A loop tryptophan gives this site its character: a broad aromatic surface with greasy residues on one side and charged ones on the other. It belongs to a class I SAM-dependent methyltransferase from Arthrobacter, an enzyme of the family that moves methyl groups from S-adenosylmethionine to other molecules. The binder is a small helical protein of 64 residues. Every structure and every outcome described here is computed, and none is an experimental finding.

Target sequence: MTTIRYQEFEQLSARLVGTLHGRVLEIGAGTGANFDSLAADVDWIGLEPDEASRAELDARAEARGYRTPALSSFAEAIPLGSASVDAVLGTAVLCSVRDPAAVLAEVRRILRPGGRAVFAEHVAAPPGTLKRALQSAVSPLAARLDRGCRWNRDTAALLEAANLRGDLQRMEISQGMLPSVPAILFSGTVSG
Starting binder sequence: GVSREEAVRRIRKYFAQVGPEALKAFDELVESGFFDDLTEDEYEDLVEIFAIVAAMLKLQRRMR

The predicted pose of the binder on its target:
């Protein structure tokens, strides 16, 4: 397991996001942190259920020429047609959705054949490790402090179970003197 | 082991790196009595646990 600094993770994530093209749905778009990484010609659609975040997101999206307001729905039921987007992007979102299997099923449904799914996520440490035990012990507190995020969620296993074929990079992210956090960078396609 | 005072001091230092809202939440937890009447080994365990909590909170804020 390679340990990298957050700035290096951010650069890797930005490069991967920059390879997306066509119509891109960003689930859990927050306040638009990925806008600087997206290619200029992307047809971006945001999905962000939090009203305050969505208001800031819409303002930043408009400044970038994205004229469609972000969708307010939860990602478990995405109001887009099947096979209607070229890519789905999520950053630090799969930890906080109520039903990640339902979200990934919706991702598979809306992606065109050969469409791409990209996720940058912090994840649970491997089973049987001390770090995983500590993540599990604090997860209820984390959910209260971090907008429902479940830190003991094994997001890598969820992606594998969803039949998204792709490349999954595993790493630890260091932030100064704090303990490192396990993370993944995933890029895959809908399996046929 | 560590004392209650030392444990609270170390954890506050970690939560300060996350931000003022996290620090306020930690201070409220201290005021609730959560850290009262533990052993020195239990305090040391809590320092380690809360370091992980701070790291996760900081990373989540940076990624969103």
């Amino acid at each position: 397991m390679t340990t990298i600094r957050y700035q290096e993770f951010e650069q890797l994530s930005a490069r991967l996001v920059g390879t997306l093209h066509g119509r891109v749905l960003e689930i859990g778009a927050g306040t638009g942190a990925n806008f600087d990484s997206l290619a200029a010609d992307v047809d971006w659609i945001g999905l962000e259920p939090d009203e305050a975040s969505r208001a800031e997101l819409d303002a930043r999206a408009e400044a970038r020429g994205y004229r469609t307001p972000a969708l307010s729905s939860f990602a478990e039921a995405i109001p887009l047609g099947s096979a209607s987007v070229d890519a789905v992007l999520g950053t630090a979102v799969l930890c906080s959705v109520r039903d990640p299997a339902a979200v990934l099923a919706e991702v598979r449904r809306i992606l065109r054949p050969g469409g791409r799914a990209v996720f940058a996520e912090h994840v649970a440490a491997p089973p049987g490790t001390l770090k995983r035990a500590l993540q599990s012990a604090v997860s209820p507190l984390a959910a209260r402090l971090d907008r429902g995020c479940r830190w003991n969620r094994d997001t890598a296993a969820l992606l594998e179970a969803a039949n998204l074929r792709g490349d999954l990079q595993r790493m630890e992210i260091s932030q100064g003197m704090l303990p490192s956090v396990p993370a993944i960078l995933f890029s895959g396609t809908v399996s046929g | 082991g560590v004392s209650r005072e030392e444990a609270v001091r170390r954890i506050r230092k970690y939560f300060a790196q996350v931000g003022p809202e996290a620090l306020k939440a930690f201070d409220e937890l201290v005021e609730s009595g959560f850290f009262d009447d533990l052993t020195e080994d239990e305090y040391e365990d809590l320092v380690e646990i809360f370091a992980i909590v701070a790291a996760m909170l900081k990373l989540q804020r940076r990624m969103r």

The tryptophan is the target's Trp151. In the starting model, binder helix 3 lies across it, with Val53, Met56 and Leu57 all touching it. Further along the same helix, Leu59 sits among the target's Tyr6, Ile173, Gln175 and Val181, while Met63 reaches Phe9 and Ala92. Helix 1 adds Tyr14, which rests on the target's Leu178. Each design below is compared with the parent sequence, meaning the best sequence so far.

The first design puts valine in place of Ala51, arginine in place of Leu57 and serine in place of Arg62, all on helix 3. It scores below the parent sequence, which stays unchanged. In the parent, Ala51 touches the target's Pro179, Leu57 packs against Leu145, Asp146 and Trp151, and the Arg62 side chain hydrogen-bonds to Gln175. The new contacts cannot be read with confidence. One likely reason is that arginine brings a charge to a spot where leucine was packing on greasy neighbors.

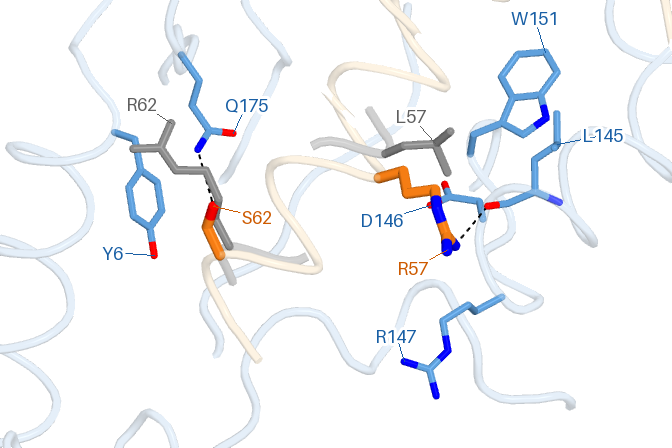
Arginine in place of Leu57 and serine in place of Arg62, near the target's Leu145, Trp151 and Gln175, with the old side chains gray, the new ones orange and the target's residues blue. Here and below, any dashes link polar atoms that lie close in one sampled model; the text goes by what most predictions agree on, which may be fewer bonds.

Next, glutamate takes the place of Val53 and isoleucine the place of Gln60. The pair is predicted to strengthen binding, and both swaps carry forward. Val53 packs on the target's Val138 and Trp151; Glu53 keeps Trp151 and adds hydrogen bonds to the side chain and backbone of Ser139. Gln60 gives up hydrogen bonds to His122 and the Ala92 backbone, while Ile60 packs on His122, Cys149 and Trp151. The new bonds to Ser139 may be what helps, but the two swaps are not separated.

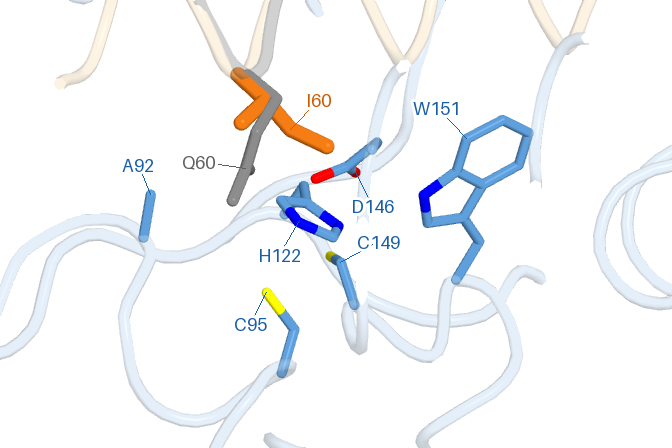
Isoleucine in place of Gln60, beside the target's His122, Cys149 and Trp151.

Another design combines glutamate in place of Gln17 on helix 1, phenylalanine in place of Ile52 and glutamate in place of Met56. It is computed to be strongly unfavorable, so the parent sequence stands. Before the swaps, Gln17 lies on the target's Leu178, Ile52 on Leu134, and Met56 on His122, Trp151 and Val181. The model is unsure where the variant sits. A charge at position 17, facing a leucine, is a plausible problem, though three swaps share the result.

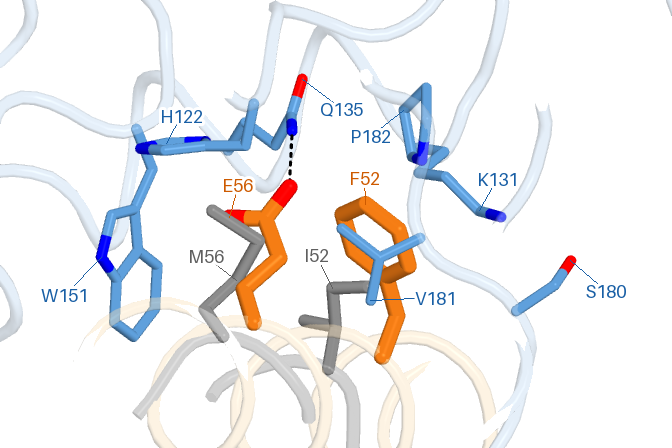
Phenylalanine in place of Ile52 and glutamate in place of Met56, near the target's Lys131, Gln135 and Trp151.

Aspartate in place of Glu28 on helix 2 is now tried with phenylalanine in place of Ile52 and leucine in place of Lys58. Together they are predicted to weaken binding, and none is kept. Phe52 touches more of the target than Ile52 did, reaching Lys131, Leu134, Gln135 and Pro182, and Leu58 keeps Lys58's contacts with Gln175 and Leu178. Glu28, however, forms a salt bridge with the target's Arg144 that Asp28 does not hold, perhaps because aspartate is shorter.

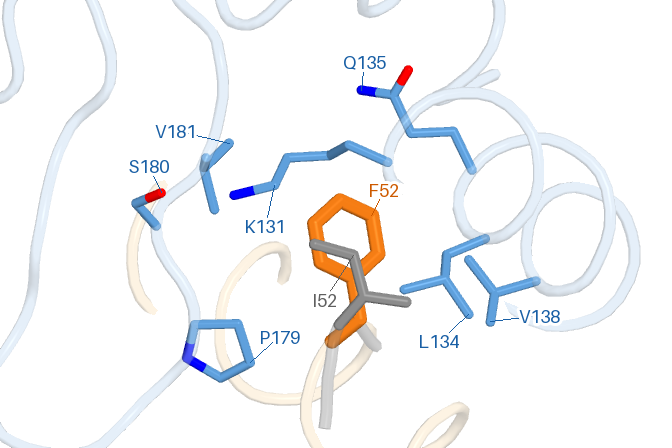
Phenylalanine in place of Ile52, among the target's Lys131, Leu134 and Gln135.

Two neighbors change next: arginine in place of Lys58 and glutamate in place of Leu59. The design scores far below the parent sequence, which is retained. Lys58 lies along the target's Gln175 and Leu178. Leu59 fills a mostly greasy spot lined by Tyr6, Ile173, Gln175 and Val181, and its backbone hydrogen-bonds to Gln175. No reliable placement emerges for the variant. Glutamate's charge probably fits poorly where leucine was packed.

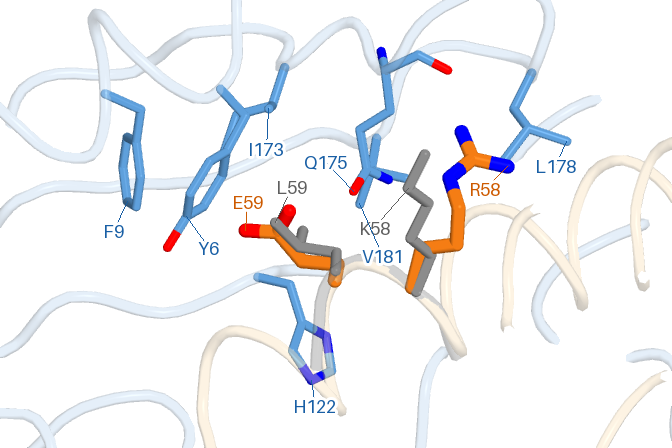
Arginine in place of Lys58 and glutamate in place of Leu59, laid onto the earlier pose near the target's Tyr6, Ile173 and Gln175.

Arginine in place of Glu28 and aspartate in place of Ala55 make up the following design. The prediction is that they are very harmful, and neither is adopted. Glu28 pairs with the target's Arg144, while Ala55 nestles against Leu178 and Pro179 and makes a backbone hydrogen bond to Gln175. The swapped residues have no dependable position. At residue 28, the likely trouble is two positive charges meeting where opposite charges did before.

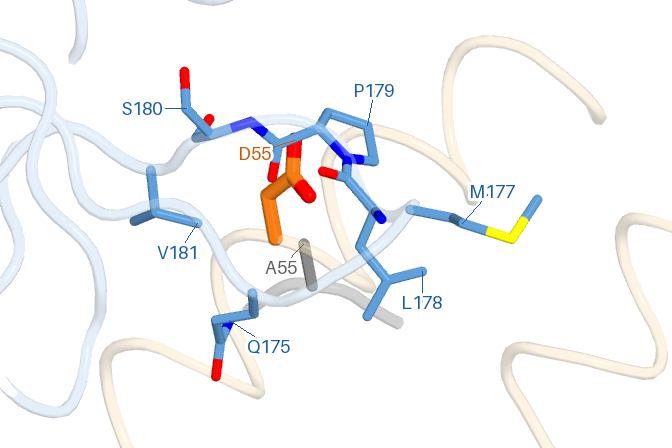
Aspartate in place of Ala55, laid onto the earlier pose beside the target's Gln175, Leu178 and Pro179.

Here valine replaces Glu53, arginine replaces Ile60 and phenylalanine replaces Met63. This trio is computed to be highly unfavorable, leaving the parent sequence as it was. Glu53 holds the target's Ser139 by hydrogen bonds, Ile60 packs on His122, Cys149 and Trp151, and Met63 touches Phe9, Ala92, Ala120 and Glu121. The new arrangement is uncertain, but valine cannot make the side-chain hydrogen bonds that glutamate made, which may account for part of the loss.

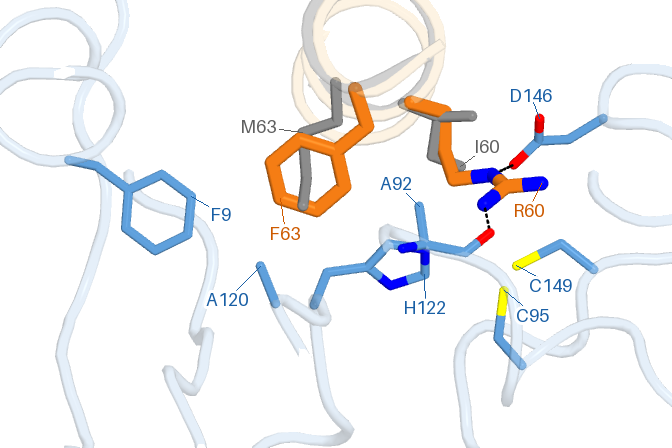
Arginine in place of Ile60 and phenylalanine in place of Met63, near the target's Phe9, Ala92 and His122.

Three more helix 3 positions change together: glutamine in place of Glu48, leucine in place of Ala51 and glutamine in place of Ala55. Binding is predicted to weaken greatly, and the parent sequence remains. Glu48 rests on the target's Leu134, and the two alanines sit against Pro179, with Ala55 also touching Leu178. The variant's contacts are unresolved. Larger side chains may simply not fit where the alanines lie close to the target.

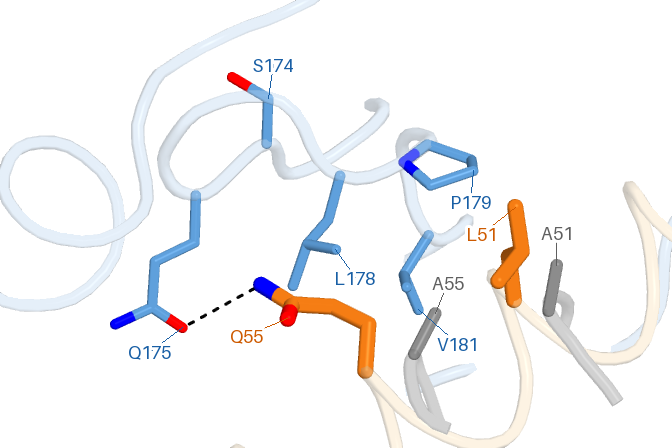
Leucine in place of Ala51 and glutamine in place of Ala55, facing the target's Gln175, Leu178 and Pro179.

The next design carries asparagine in place of Ala25, leucine in place of Ile60 and phenylalanine in place of Arg64. It scores well below the parent sequence and is set aside. Ala25 packs on the target's Leu145, Ile60 on His122, Cys149 and Trp151, and the Arg64 side chain hydrogen-bonds to the backbone of Ala92. What replaces these contacts is unclear. Polar asparagine against Leu145 is one possible cost.

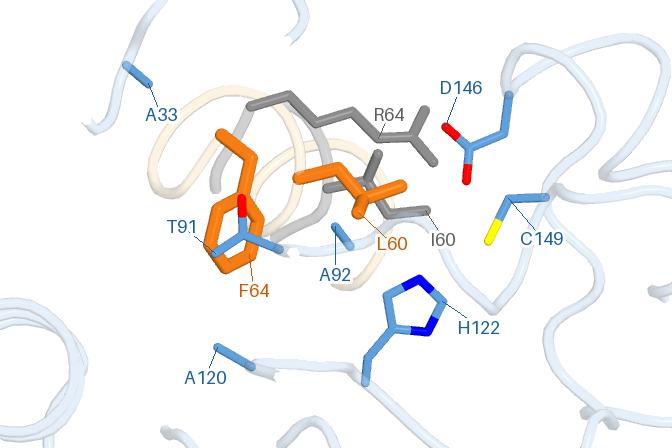
Leucine in place of Ile60 and phenylalanine in place of Arg64, near the target's Ala92, His122 and Cys149.

Serine in place of Ala51, methionine in place of Glu53 and histidine in place of Arg62 follow. The set is predicted to be severely harmful, so no swap advances. Ala51 touches the target's Pro179, Glu53 hydrogen-bonds to Ser139, and Arg62 bonds to Gln175 through its side chain and to Tyr6 through its backbone. The model offers no firm new pose. Methionine's side chain cannot replace glutamate's hydrogen bonds to Ser139, a likely contributor.

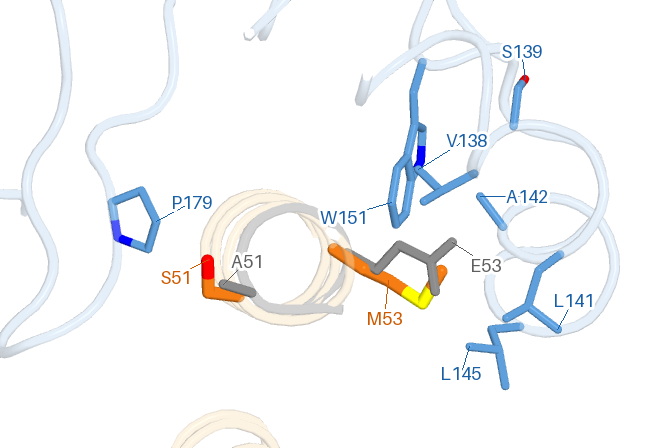
Serine in place of Ala51 and methionine in place of Glu53, near the target's Ser139, Trp151 and Pro179.

Histidine in place of Gln17 is paired with lysine in place of Glu48. Computed binding falls sharply, and the parent sequence is unchanged. Gln17 packs on the target's Leu178 and Glu48 on Leu134. Neither contact is extensive, the new ones are undetermined, and the contacts alone do not explain so large a drop.

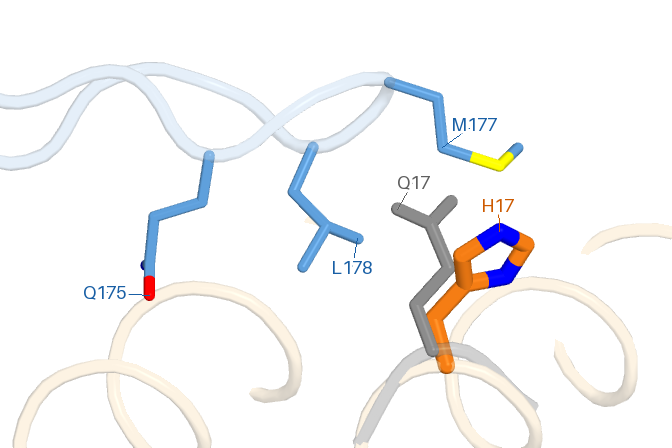
Histidine in place of Gln17, beside the target's Gln175, Met177 and Leu178.

Glutamine in place of Glu48, proline in place of Glu53 and alanine in place of Arg64 come next. The combination is computed to be far worse than the parent sequence, which continues. Glu48 touches the target's Leu134, Glu53 hydrogen-bonds to Ser139, and Arg64 hydrogen-bonds to the Ala92 backbone. The altered interface is not settled. Proline within a helix usually disturbs it, so the swap at 53 may upset more than its own contacts.

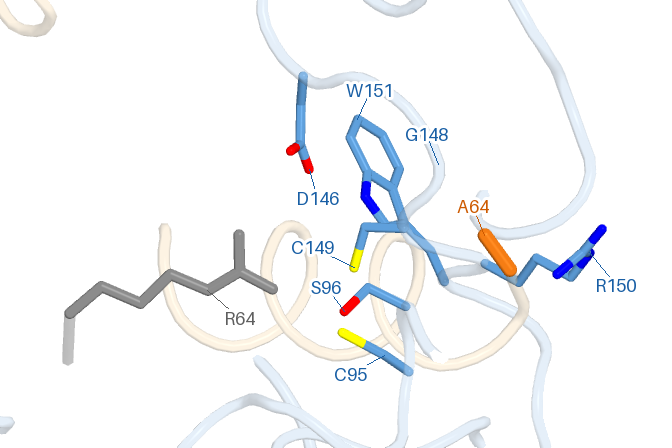
Alanine in place of Arg64, laid onto the earlier pose near the target's Ser96, Asp146 and Trp151.

Now asparagine stands in place of Leu29, tyrosine in place of Phe50 and proline in place of Ala54. Predicted binding is much weaker, and the parent sequence holds. Leu29 packs on the target's Pro140 and Leu141, Phe50 on Ser139 and Leu141, and Ala54 makes only light contact with Leu178. No trustworthy pose shows what follows. Ala54 contributes little directly, so proline's probable harm there is to the helix itself.

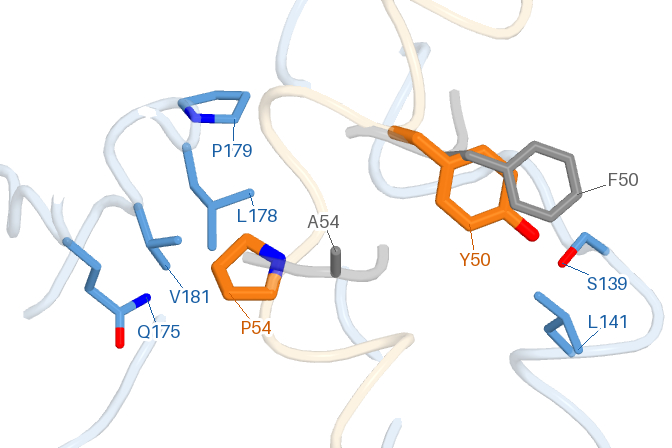
Tyrosine in place of Phe50 and proline in place of Ala54, laid onto the earlier pose near the target's Ser139, Leu141 and Leu178.

Tyrosine in place of Phe15 joins phenylalanine in place of Ile52 and glutamate in place of Met56. The trio is predicted to be helpful, and all three swaps enter the parent sequence. Tyr15 keeps Phe15's contacts with the target's Leu141 and Leu145. Phe52 spreads from Leu134 to Lys131, Gln135 and Val181. Glu56 still touches Trp151 and Val181, and gains hydrogen bonds to His122 and Gln135. Those polar partners may suit glutamate. The same swaps at 52 and 56 fared badly alongside Glu17, so their company matters.

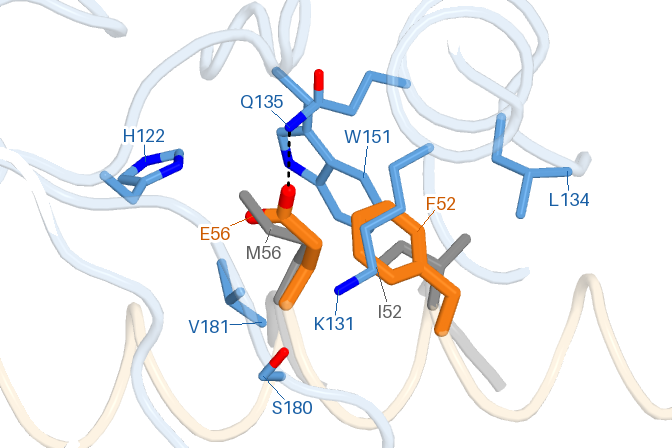
Phenylalanine in place of Ile52 and glutamate in place of Met56, near the target's Lys131, His122 and Gln135.

With that parent, histidine goes in place of Phe26, leucine in place of Ala54 and valine in place of Glu56. The result is computed to be very unfavorable, and all three are dropped. Phe26 packs on the target's Leu141, Ala54 grazes Leu178, and Glu56 hydrogen-bonds to His122 and Gln135. The variant cannot be placed with assurance. Valine has no way to keep those side-chain hydrogen bonds, a likely part of the loss.

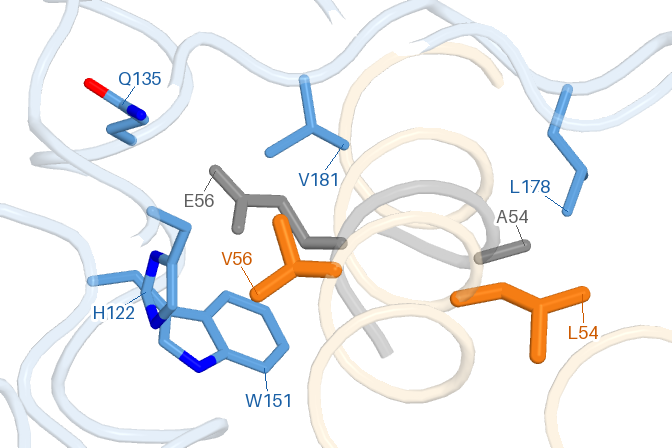
Leucine in place of Ala54 and valine in place of Glu56, near the target's His122, Gln135 and Leu178.

Glutamate in place of Asp27, leucine in place of Lys58 and glutamine in place of Ile60 form another design. It scores above the parent sequence, and all three swaps are kept. Residue 27 has no steady contact with the target before or after. Leu58 packs on Gln175, as Lys58 did. Ile60 gives up His122 and Trp151, while Gln60 hydrogen-bonds to the Asp146 backbone. That polar contact may help, but the gain cannot be assigned to one swap.

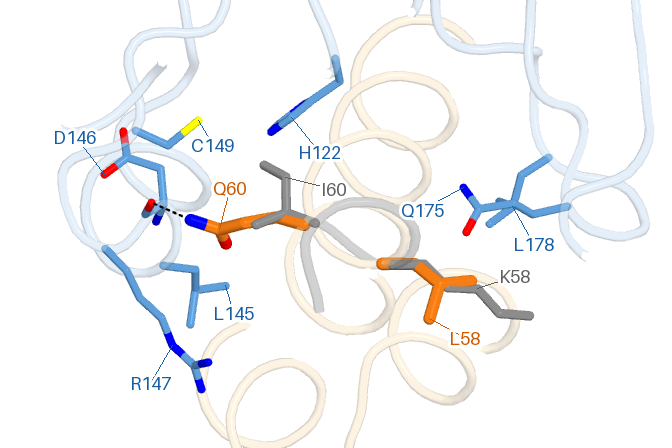
Leucine in place of Lys58 and glutamine in place of Ile60, near the target's Asp146, Gln175 and Leu178.

Finally, valine is placed at both Ala22 and Met63. The pair is predicted to weaken binding severely, and the parent sequence is kept. Ala22 packs on the target's Leu145, and Met63 on Phe9, Ala92, Ala120 and Glu121. The new contacts are not clear. Valine is shorter than methionine and probably cannot cover the same group of residues.

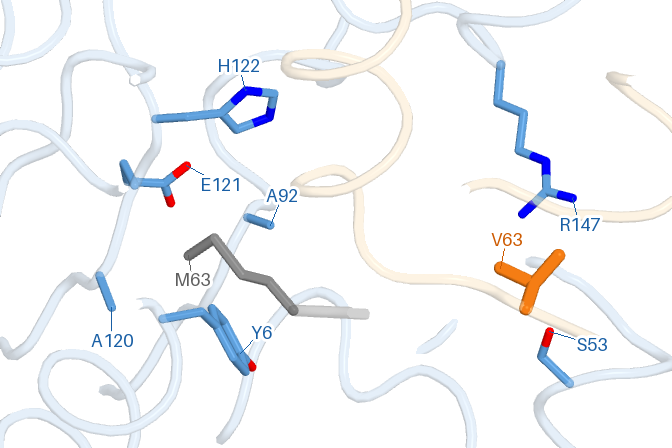
Valine in place of Met63, laid onto the earlier pose near the target's Ala92, Ala120 and Glu121.

The best design overall is therefore the one with Glu27, Leu58 and Gln60 added to the earlier gains. It is predicted to bind far better than the starting sequence, and its interface is modelled with confidence.

Final binder sequence: GVSREEAVRRIRKYYAQVGPEALKAFEELVESGFFDDLTEDEYEDLVEIFAFEAAELLLQRRMR

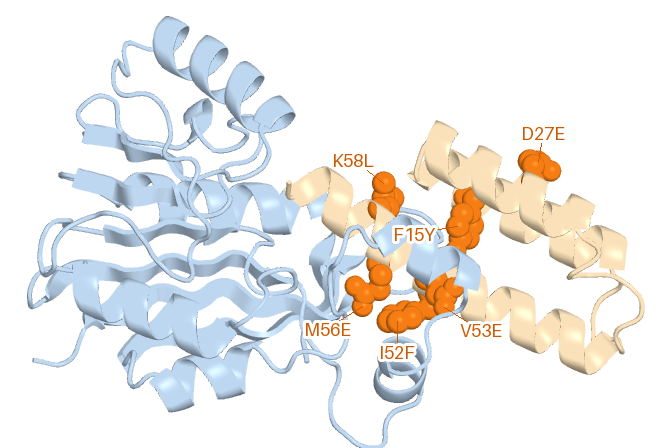
The whole final complex, with the target pale blue, the binder pale orange and the side chains that differ from the start shown as orange spheres.

What the predictions favor is a helix 3 that matches the target patch by patch. Around Trp151, they favor glutamate at 53, where it can hydrogen-bond to the target's Ser139, and glutamate at 56, where it can reach His122 and Gln135. Leu57 stays greasy against Leu145 and Trp151. At 52, phenylalanine covers more of the target than isoleucine, though its designs had mixed fortunes.

Near the target's Gln175, Leu178 and Pro179, small alanines at 51 and 55 are the safer choice: every larger replacement tried came in a losing combination. Leu59 suits its greasy surroundings, and Met63 seems to want both length and flexibility, since designs with phenylalanine or valine there lost. Position 60 is harder to read, because isoleucine and glutamine each appeared in a winning design.

On helix 2, Glu28 is best kept opposite the target's Arg144, while Ala22, Ala25, Phe26 and Leu29 keep greasy contact with Leu145 or Leu141. On helix 1, an aromatic residue at 15 suits those same leucines, and Gln17 is best left alone. The predictions also advise against proline within helix 3, a positive charge facing Arg144, and a charge at 59. Most swaps were tested in groups, so these are leads to test one at a time, not settled rules.